Editing an antibody Fv against a Chromatiaceae DUF2835 protein

A methionine sits at the very tip of the target chain, its flexible, greasy side chain on a loop just ahead of a strand. The target is a DUF2835 domain-containing protein from Chromatiaceae, possibly a single domain of it, and the binder is an antibody Fv. All structures and binding effects here are predicted by computation, not measured in a laboratory.

The target sequence: MNTFFFSLKIHQDAFQAYYTGQARRVSVVAENGKRLELPAHVFRPFVNHQGVTGRFKVTIDDQYRLIQLERV

The starting Fv: VH: QVQLVESGGGLVQPGGSLRLSCAASGFTFGTYRMSWVRQAPGKGLEWVSAIAIYLNRTYYADSVKGRFTISRDNSKNTLYLQMNSLRAEDTAVYYCARLNVDYSSNPYLGVWGQGTLVTVSS VL: QSALTQPASVSGSPGQSITISCTGTSSDAGALAYISWYQQHPGKAPKLMIYGVSNRPSGVSNRFSGSKSGNTASLTISGLQAGDEADYYCSSFNLKQQKWVFGTGTKVEIK

This is the structural model for those sequences.
């Protein structure tokens, strides 16, 4: 298992594509430089009027399955 | 305050069904893997089932596979366990537990409910 | 489903140190992976005491320590107190199967 930290700021207008199911994945660069692609819908619990913002901790297994996502 | 509260336990006949609920509060429920762990009277802990945060992937102990179904409703912050074809050996206190992972990728069951008793007897 | 083997009971006097063993019985590579320890008082839910073999969560006394050597993990309670009387369970997480395995449990008794 591996844990990564990243910051995300997606404006509400840009995030609307994920509500319609047209957008597929969010590409982020972790603080250690690794590029990650995460399913956009896992961020839905963090959506507000400003979109999705914050610093996140994500844990994935060796088969790239999501184990945990937290805003920190 | 992070809290898990189980409900739905009771007395049921062998072959019957029962649905347990676990109400979560104080954290972002939909981004945590959740588990059910049971304990028969006077016995040790036995992991029963887990549900992931993505694609609702589910995992079961061999002893319950095919009879129990774990599910979640993230809009209601609630975890469920549907128990079918119940047997006397399913008699236990059932706990829901939240998976935590630390900075170094160590998983553990960090938050537990108080449990709900299921008794299977004729 | 395999269980991790623990002694049924361990006893000690107030102020002593005791050690609880947890031994893997599986031939799988992950038999003692991701070790955690839980304390359970009668009628109560389990409480996490140690995770990742040796890490203490916030709020757990430094009298509790964990270690691992070979196929055996250990929980040591130093400065034994009446409040330490409880059942203790080790647990391992199998990453390949995505399943937890608990130990058989150890009752700690104060003389």
């Amino acid at each position: 298992m591996n844990t990564f930290f990243f910051s995300l700021k997606i404006h509400q207008d840009a995030f609307q594509a994920y509500y319609t199911g047209q957008a597929r994945r969010v590409s982020v660069v972790a603080e250690n430089g690794k590029r990650l692609e995460l399913p956009a819908h896992v961020f839905r619990p963090f959506v507000n009027h400003q979109g999705v913002t914050g610093r996140f901790k994500v844990t994935i297994d060796d088969q790239y399955r999501l184990i945990q996502l937290e805003r920190v | 305050q992070v809290q898990l509260v189980e409900s739905g336990g009771g007395l049921v006949q062998p072959g019957g069904s029962l649905r347990l609920s676990c109400a979560a509060s104080g954290f972002t429920f939909g981004t945590y893997r959740m588990s059910w762990v049971r304990q028969a009277p006077g016995k040790g802990l036995e992991w029963v089932s887990a549900i992931a945060i993505y694609l609702n992937r589910t995992y079961y102990a061999d002893s319950v596979k095919g009879r129990f179904t774990i599910s979640r409703d993230n809009s209601k912050n609630t975890l469920y366990l549907q128990m079918n074809s119940l047997r006397a050996e399913d008699t236990a206190v059932y706990y829901c537990a939240r998976l935590n992972v630390d900075y170094s990728s160590n998983p553990y069951l960090g938050v537990w409910g108080q449990g709900t008793l299921v008794t299977v007897s004729s | 489903q395999s269980a991790l083997t623990q002694p049924a009971s361990v006893s000690g006097s107030p102020g002593q140190s005791i050690t609880i063993s947890c031994t893997g019985t599986s031939s799988d590579a992950g038999a003692l992976a991701y070790i955690s320890w839980y304390q359970q008082h009668p009628g109560k839910a389990p409480k996490l005491m140690i995770y990742g073999v040796s890490n203490r969560p916030s709020g757990v006394s430094n009298r509790f320590s964990g270690s691992k050597s070979g196929n055996t993990a250990s929980l040591t309670i130093s400065g034994l107190q009446a409040g330490d009387e409880a059942d203790y369970y080790c647990s391992s997480f199998n990453l390949k199967q995505q399943k937890w395995v608990f130990g058989t449990g150890t009752k700690v008794e104060i003389k």

Numbering runs sequentially along each chain. Binder residues carry a VH or VL label, and all others belong to the target. Each candidate is compared with the baseline, the best design so far. That is initially the starting Fv, which the model cannot place on the target with confidence.

1. What does VH I53A/S105G do, trimming side chains in CDR-H2 and CDR-H3? The pair is predicted to be neutral. Neither design settles into a reliable pose, so there are no contacts to compare, and the baseline stays.

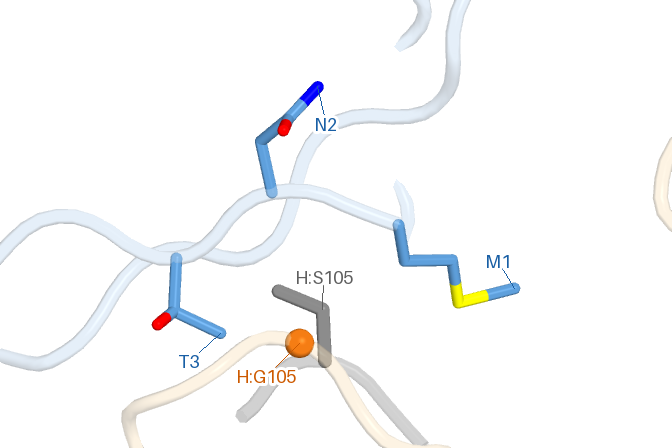
VH S105G near target Met1, Asn2 and Thr3, with the old side chain in gray, the new in orange and target residues in blue. Here and below, any dashes link polar atoms that lie close in one sampled model; the text follows the consensus of the predictions, so the two can differ.

2. What about VH D102E in CDR-H3? It is predicted to impair binding and is dropped. Glutamate keeps the charge and adds one methylene, but with both poses uncertain, the cause is unclear.

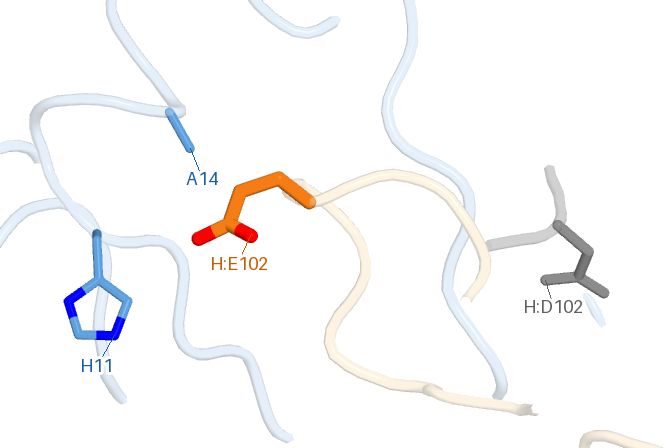
VH D102E near target His11 and Ala14, with the old binder laid onto the new pose.

3. How does VH R33V fare in CDR-H1? This candidate is predicted to bind worse and is set aside. A long, positive side chain becomes short and hydrophobic, though there is still no dependable complex in which to interpret the loss.

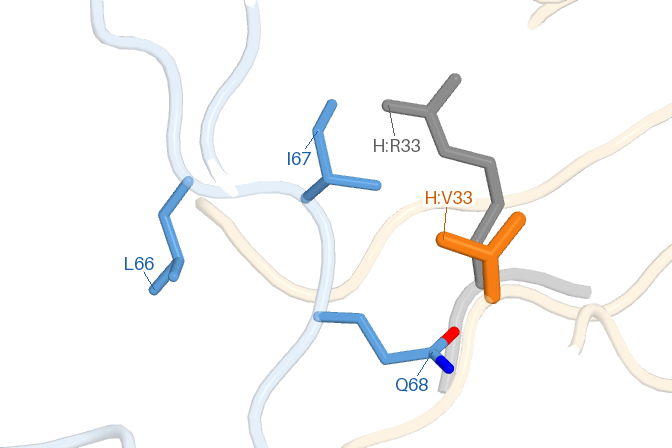
VH R33V beside target Leu66, Ile67 and Gln68.

4. What happens with VH Y32F/Y103D, replacing tyrosines in CDR-H1 and CDR-H3? The pair is predicted to improve binding, and a credible pose appears. VH Phe32 rests against target Gln68 and Glu70, while VH Asp103 lies against Phe5 and forms a salt bridge with Lys57. Matching that lysine with an acid plausibly helps anchor the loop, but the two edits cannot be credited separately. Both enter the baseline.

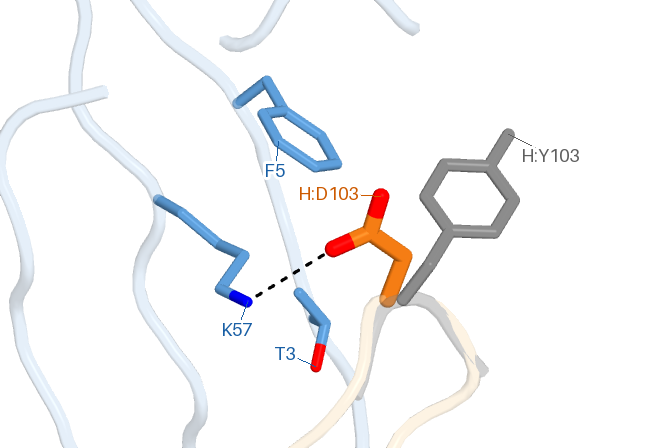
VH Y103D with target Thr3, Phe5 and Lys57.

5. What comes of VH V101S in CDR-H3? It is predicted to be strongly deleterious. VH Val101 packs against target Thr59 and Gln68, and its backbone hydrogen-bonds to Lys57 and Gln68. With serine, the pose is no longer trustworthy. Valine's branched, nonpolar side chain probably fits these strands and steadies the backbone in a way serine cannot, so it stays.

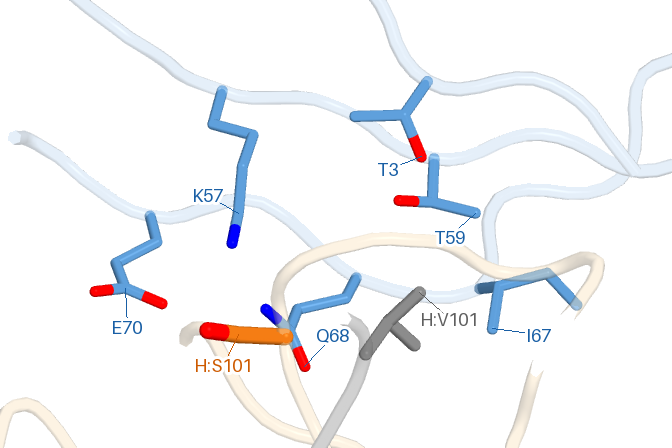
VH V101S laid onto the earlier pose, near target Lys57, Thr59 and Gln68.

6. And VH T31L/D102W, in CDR-H1 and CDR-H3? The candidate is predicted to bind much worse and is discarded. VH Thr31 touches target Phe46 and Leu69 and hydrogen-bonds to the Leu69 backbone through both its main chain and its hydroxyl. VH Asp102 only grazes Thr3 and Lys57. The variant has no clear placement, which could reflect the missing hydroxyl, tryptophan's bulk or both.

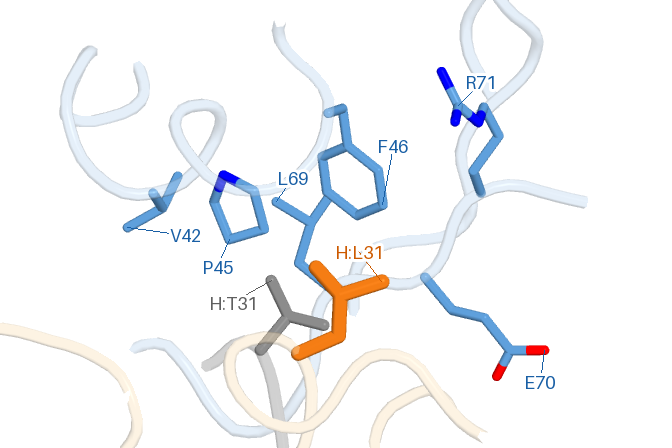
VH T31L laid onto the earlier pose, near target Pro45, Phe46 and Leu69.

7. What does VH R33N/S105R bring to those same two loops? It is predicted to impair binding severely, and the baseline holds. VH Arg33 merely brushes target Leu66 and Ile67, whereas VH Ser105 nestles against Met1 and hydrogen-bonds to Thr3 and to the backbone of both. The edited Fv loses its defined pose. Arginine may be too long for serine's niche, although the asparagine could also be responsible.

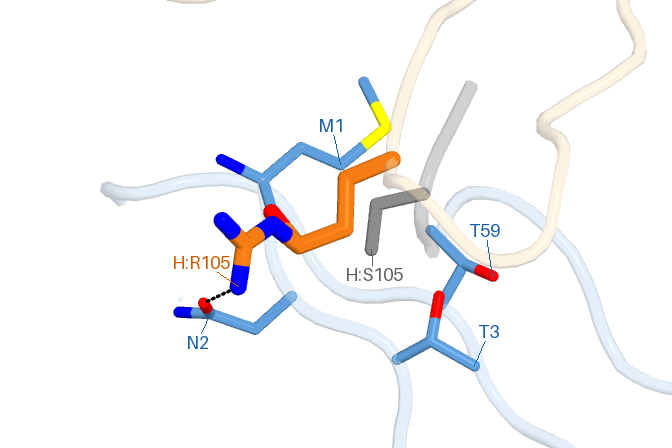
VH S105R near target Met1, Asn2, Thr3 and Thr59.

8. How does VH R33V fare on the present baseline? It is predicted to improve binding greatly. Where arginine hardly engaged, VH Val33 packs against target Ile67 and makes a backbone hydrogen bond to Gln68. The VH Leu99 backbone also bonds to Gln68, while packing is lost between VH Tyr54 and Pro39, VH Val101 and Gln68, and VL Tyr34 and Met1.

Valine suits an isoleucine partner and may let the backbone approach. Given candidate 3, that predicted benefit seems to depend on Y32F/Y103D being in place. The edit is carried forward.

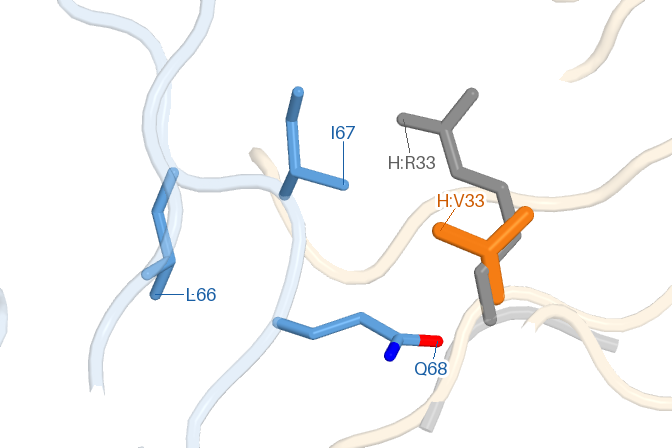
VH R33V with target Leu66, Ile67 and Gln68.

9. What is the effect of VL L95G in CDR-L3? It is predicted to be deleterious and is not kept. VL Leu95 leans on target Met1 and Asp61, while glycine barely reaches Asp61. VH Ser105 gains contact with Asn2, and VL Tyr34 bonds to the Met1 backbone, but these apparently do not repay the lost packing.

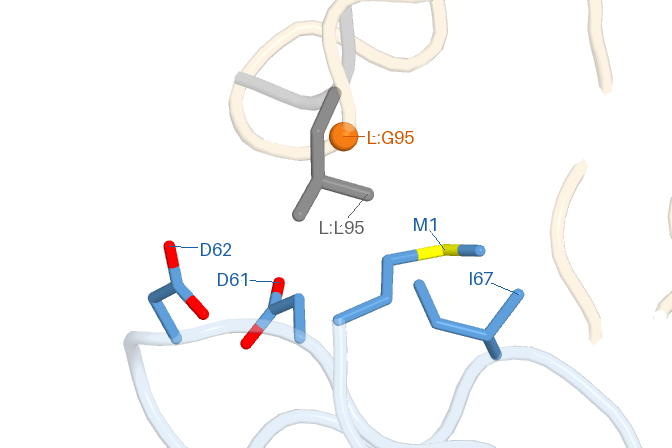
VL L95G near target Met1, Asp61, Asp62 and Ile67.

10. And VL L95W at the same position? This too is predicted to bind worse, so leucine remains. Tryptophan keeps the contact with target Met1 and trades Asp61 for Thr59 and Ile67, but VH Pro107 and VL Phe93 both lose their hold on Met1. The large ring may disrupt how its neighbors gather around the methionine.

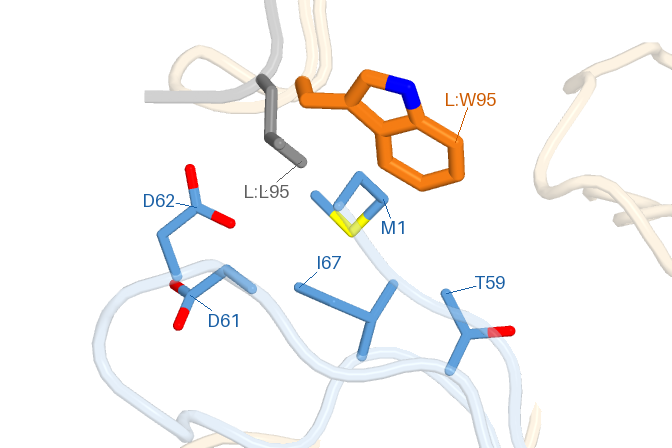
VL L95W near target Met1, Thr59, Asp61 and Ile67.

11. What follows from VH I53A/R57D, both in CDR-H2? The pair is predicted to be highly deleterious and is rejected. VH Ile53 covers target Leu66, Ile67 and Gln68, and VH Arg57 sits close to the like-charged Arg65. Reversing that charge looks attractive, yet the variant cannot be placed reliably. Losing isoleucine's hydrophobic packing is a plausible cause, though neither edit is tested alone.

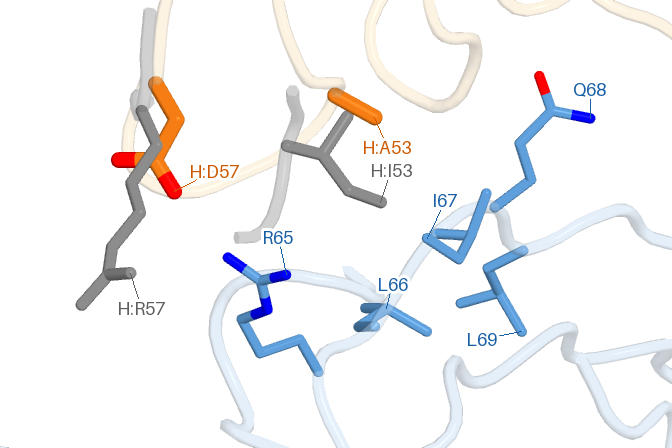
VH I53A/R57D along target Arg65, Leu66, Ile67, Gln68 and Leu69.

12. Where does VL A29V in CDR-L1 lead? It is predicted to leave binding about the same. Neither side chain keeps steady contact with the target, and VL Tyr34 picks up packing on Met1 as VL Phe93 gives it up. The baseline is unchanged.

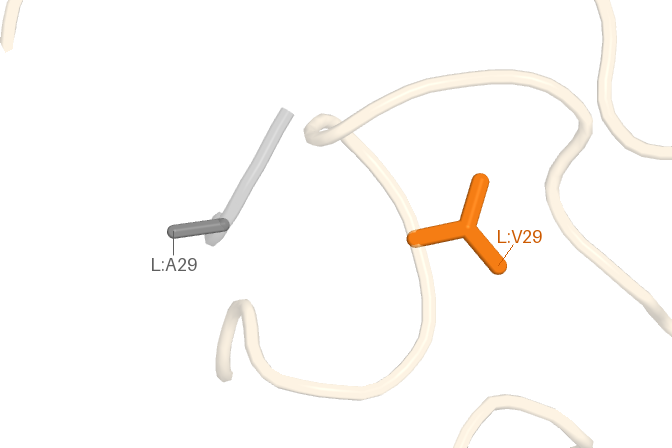
VL A29V, with the old binder laid onto the new pose and no target residue close enough to draw.

13. What about VH S105G/VL I35L, in CDR-H3 and CDR-L1? Together they are predicted to be beneficial. Glycine gives up serine's packing on target Met1 and hydrogen bonds to Thr3, only skimming both. VL position 35 has no lasting target contact before or after. Farther away, VH Thr31 gains Pro45, and VH Tyr54 gains Pro39 and His41. The Fv may be settling differently, but either edit could drive that. Both join the baseline.

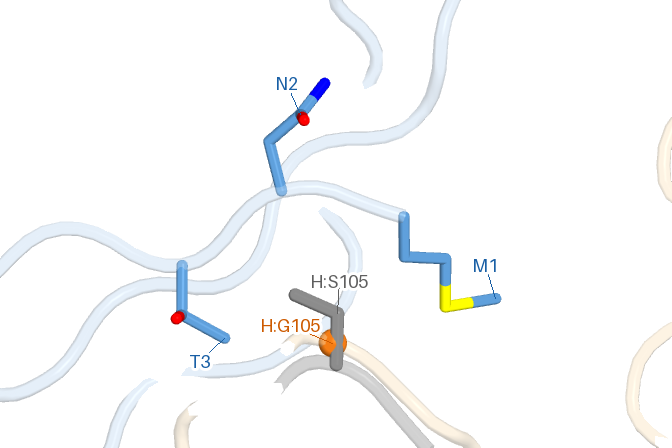
VH S105G beside target Met1, Asn2 and Thr3.

14. What does VH Y59D do in CDR-H2? It is predicted to impair binding sharply and is dropped. Tyrosine only brushes target Arg65, and aspartate makes no steady target contact despite its complementary charge. VH Thr31 also slips off Pro45. These small changes do not explain so large an effect.

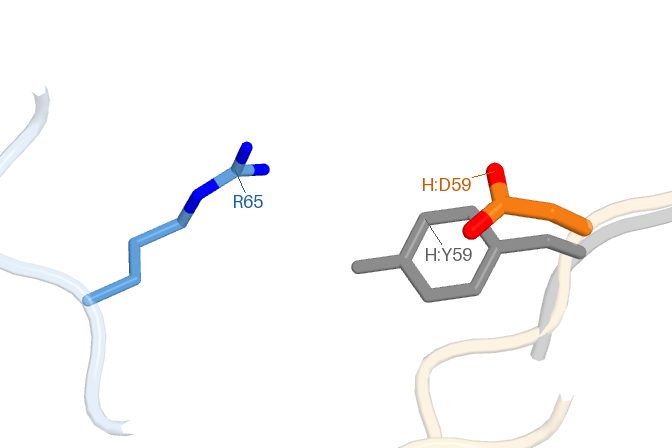
VH Y59D with target Arg65.

15. How does VH N100Y play out in CDR-H3? The candidate is predicted to bind worse, so asparagine stays. Both side chains scarcely touch target Gln68. However, VH Thr31 loses Pro45, and VH Tyr54 exchanges Pro39 and His41 for Arg65. The ring may nudge the neighboring loops while adding no useful contact of its own.

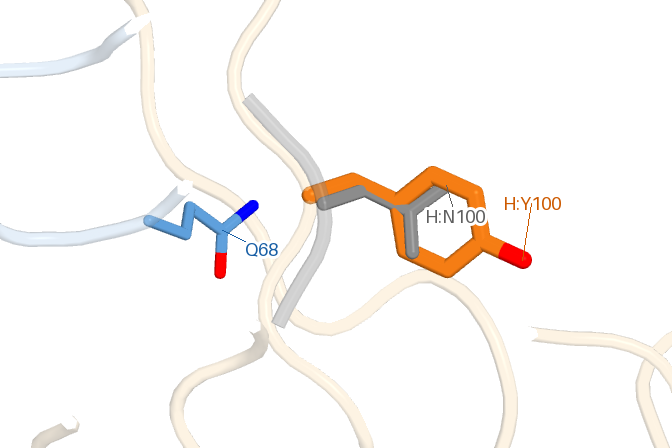
VH N100Y beside target Gln68.

16. What does VL L95G do on this baseline? Here it is predicted to improve binding and is adopted. Unlike in candidate 9, VL Leu95 now just grazes target Asp62, leaving little packing to lose. VL Gly95 hydrogen-bonds through its backbone to Arg65, and VH Gly105 gains a main-chain bond with the Met1 backbone. Glycine's flexibility seems to pay once the leucine is idle.

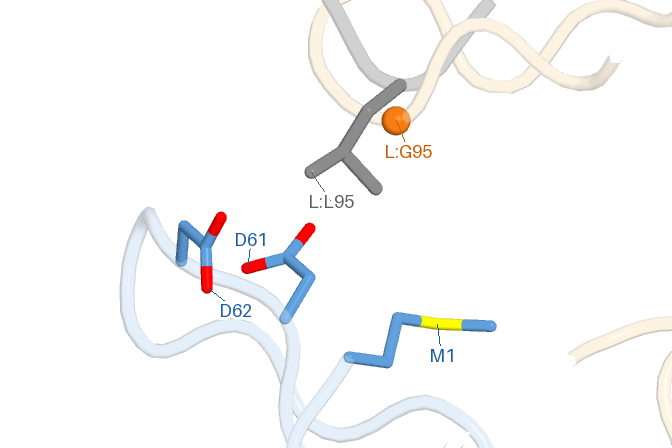
VL L95G near target Met1, Asp61 and Asp62.

17. What happens with VH V101L/G105I, both in CDR-H3? The pair is predicted to bind far worse and is not retained. VH Val101 packs on target Thr59 and bonds to Lys57 through its backbone, while VH Gly105 pairs with the Met1 main chain. With the larger residues, the pose becomes uncertain. Either could crowd these close backbone approaches.

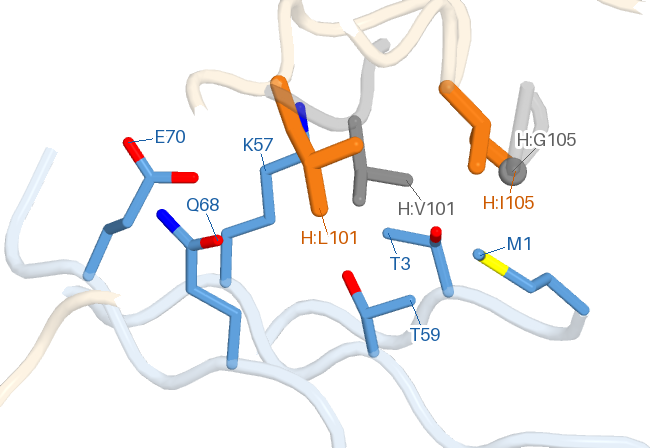
VH V101L/G105I near target Met1, Thr3, Lys57, Thr59 and Gln68.

18. And VH G105T/VL Y34L, in CDR-H3 and CDR-L1? This is predicted to be strongly deleterious, leaving the baseline in place. VH Gly105 and VL Tyr34 both hydrogen-bond to the backbone of target Met1, and the variant has no convincing pose. Leucine lacks tyrosine's hydroxyl, and threonine may constrain the loop, but their effects cannot be separated.

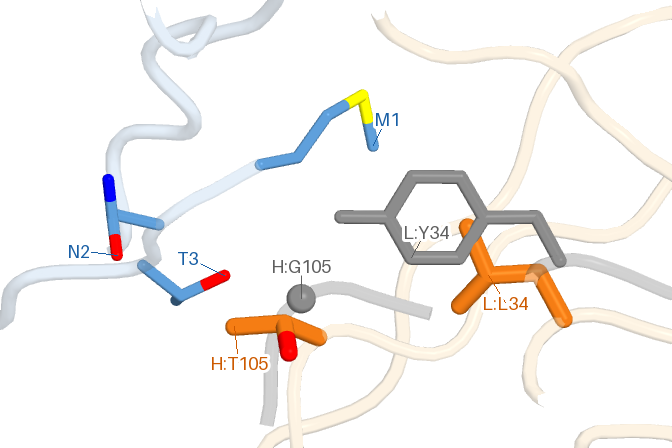
VH G105T/VL Y34L near target Met1, Asn2 and Thr3.

The best design is candidate 16, carrying VH Y32F/R33V/Y103D/S105G and VL I35L/L95G. It has a confidently modelled interface and is predicted to bind far better than the starting Fv.

Its sequence: VH: QVQLVESGGGLVQPGGSLRLSCAASGFTFGTFVMSWVRQAPGKGLEWVSAIAIYLNRTYYADSVKGRFTISRDNSKNTLYLQMNSLRAEDTAVYYCARLNVDDSGNPYLGVWGQGTLVTVSS VL: QSALTQPASVSGSPGQSITISCTGTSSDAGALAYLSWYQQHPGKAPKLMIYGVSNRPSGVSNRFSGSKSGNTASLTISGLQAGDEADYYCSSFNGKQQKWVFGTGTKVEIK

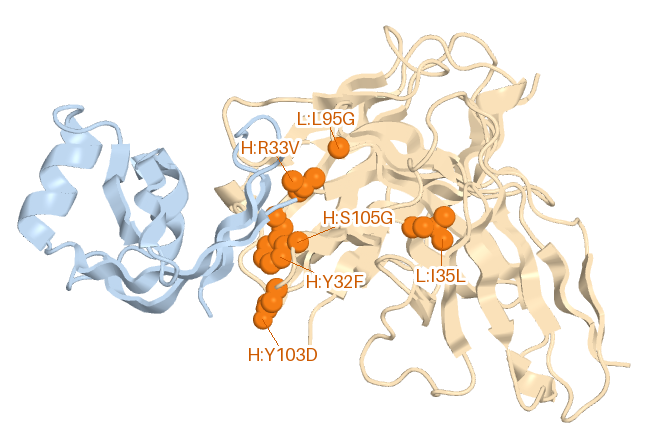
The whole final complex, with the target in pale blue, the binder in pale orange and side chains that differ from the start as orange spheres.

So what does this target want? Along the strand from Ile67 to Glu70, the predictions favor hydrophobic side chains supported by backbone hydrogen bonds: VH Phe32, Val33, Ile53 and Leu99. VH Thr31 adds a hydroxyl for the Leu69 backbone and joins VH Thr28 against helical Phe46. Near Lys57 and Thr59, the favored arrangement is a compact, branched VH Val101 and an acidic VH Asp103.

Around Met1, the predictions favor packing from VH Pro107 and VL Phe93, a hydrogen bond from VL Tyr34, and a small residue at VH position 105. Arg65 is met by the backbones of VL Gly95 and Lys96, though glycine helps only in the setting where leucine has lost its packing.

The predictions argue against serine at VH 101, large rings at VH 100 or VL 95, and losing VH Tyr59 to aspartate. Bulk at VH 105 and an acid at VH 57 also look unpromising, though both appear only alongside other edits.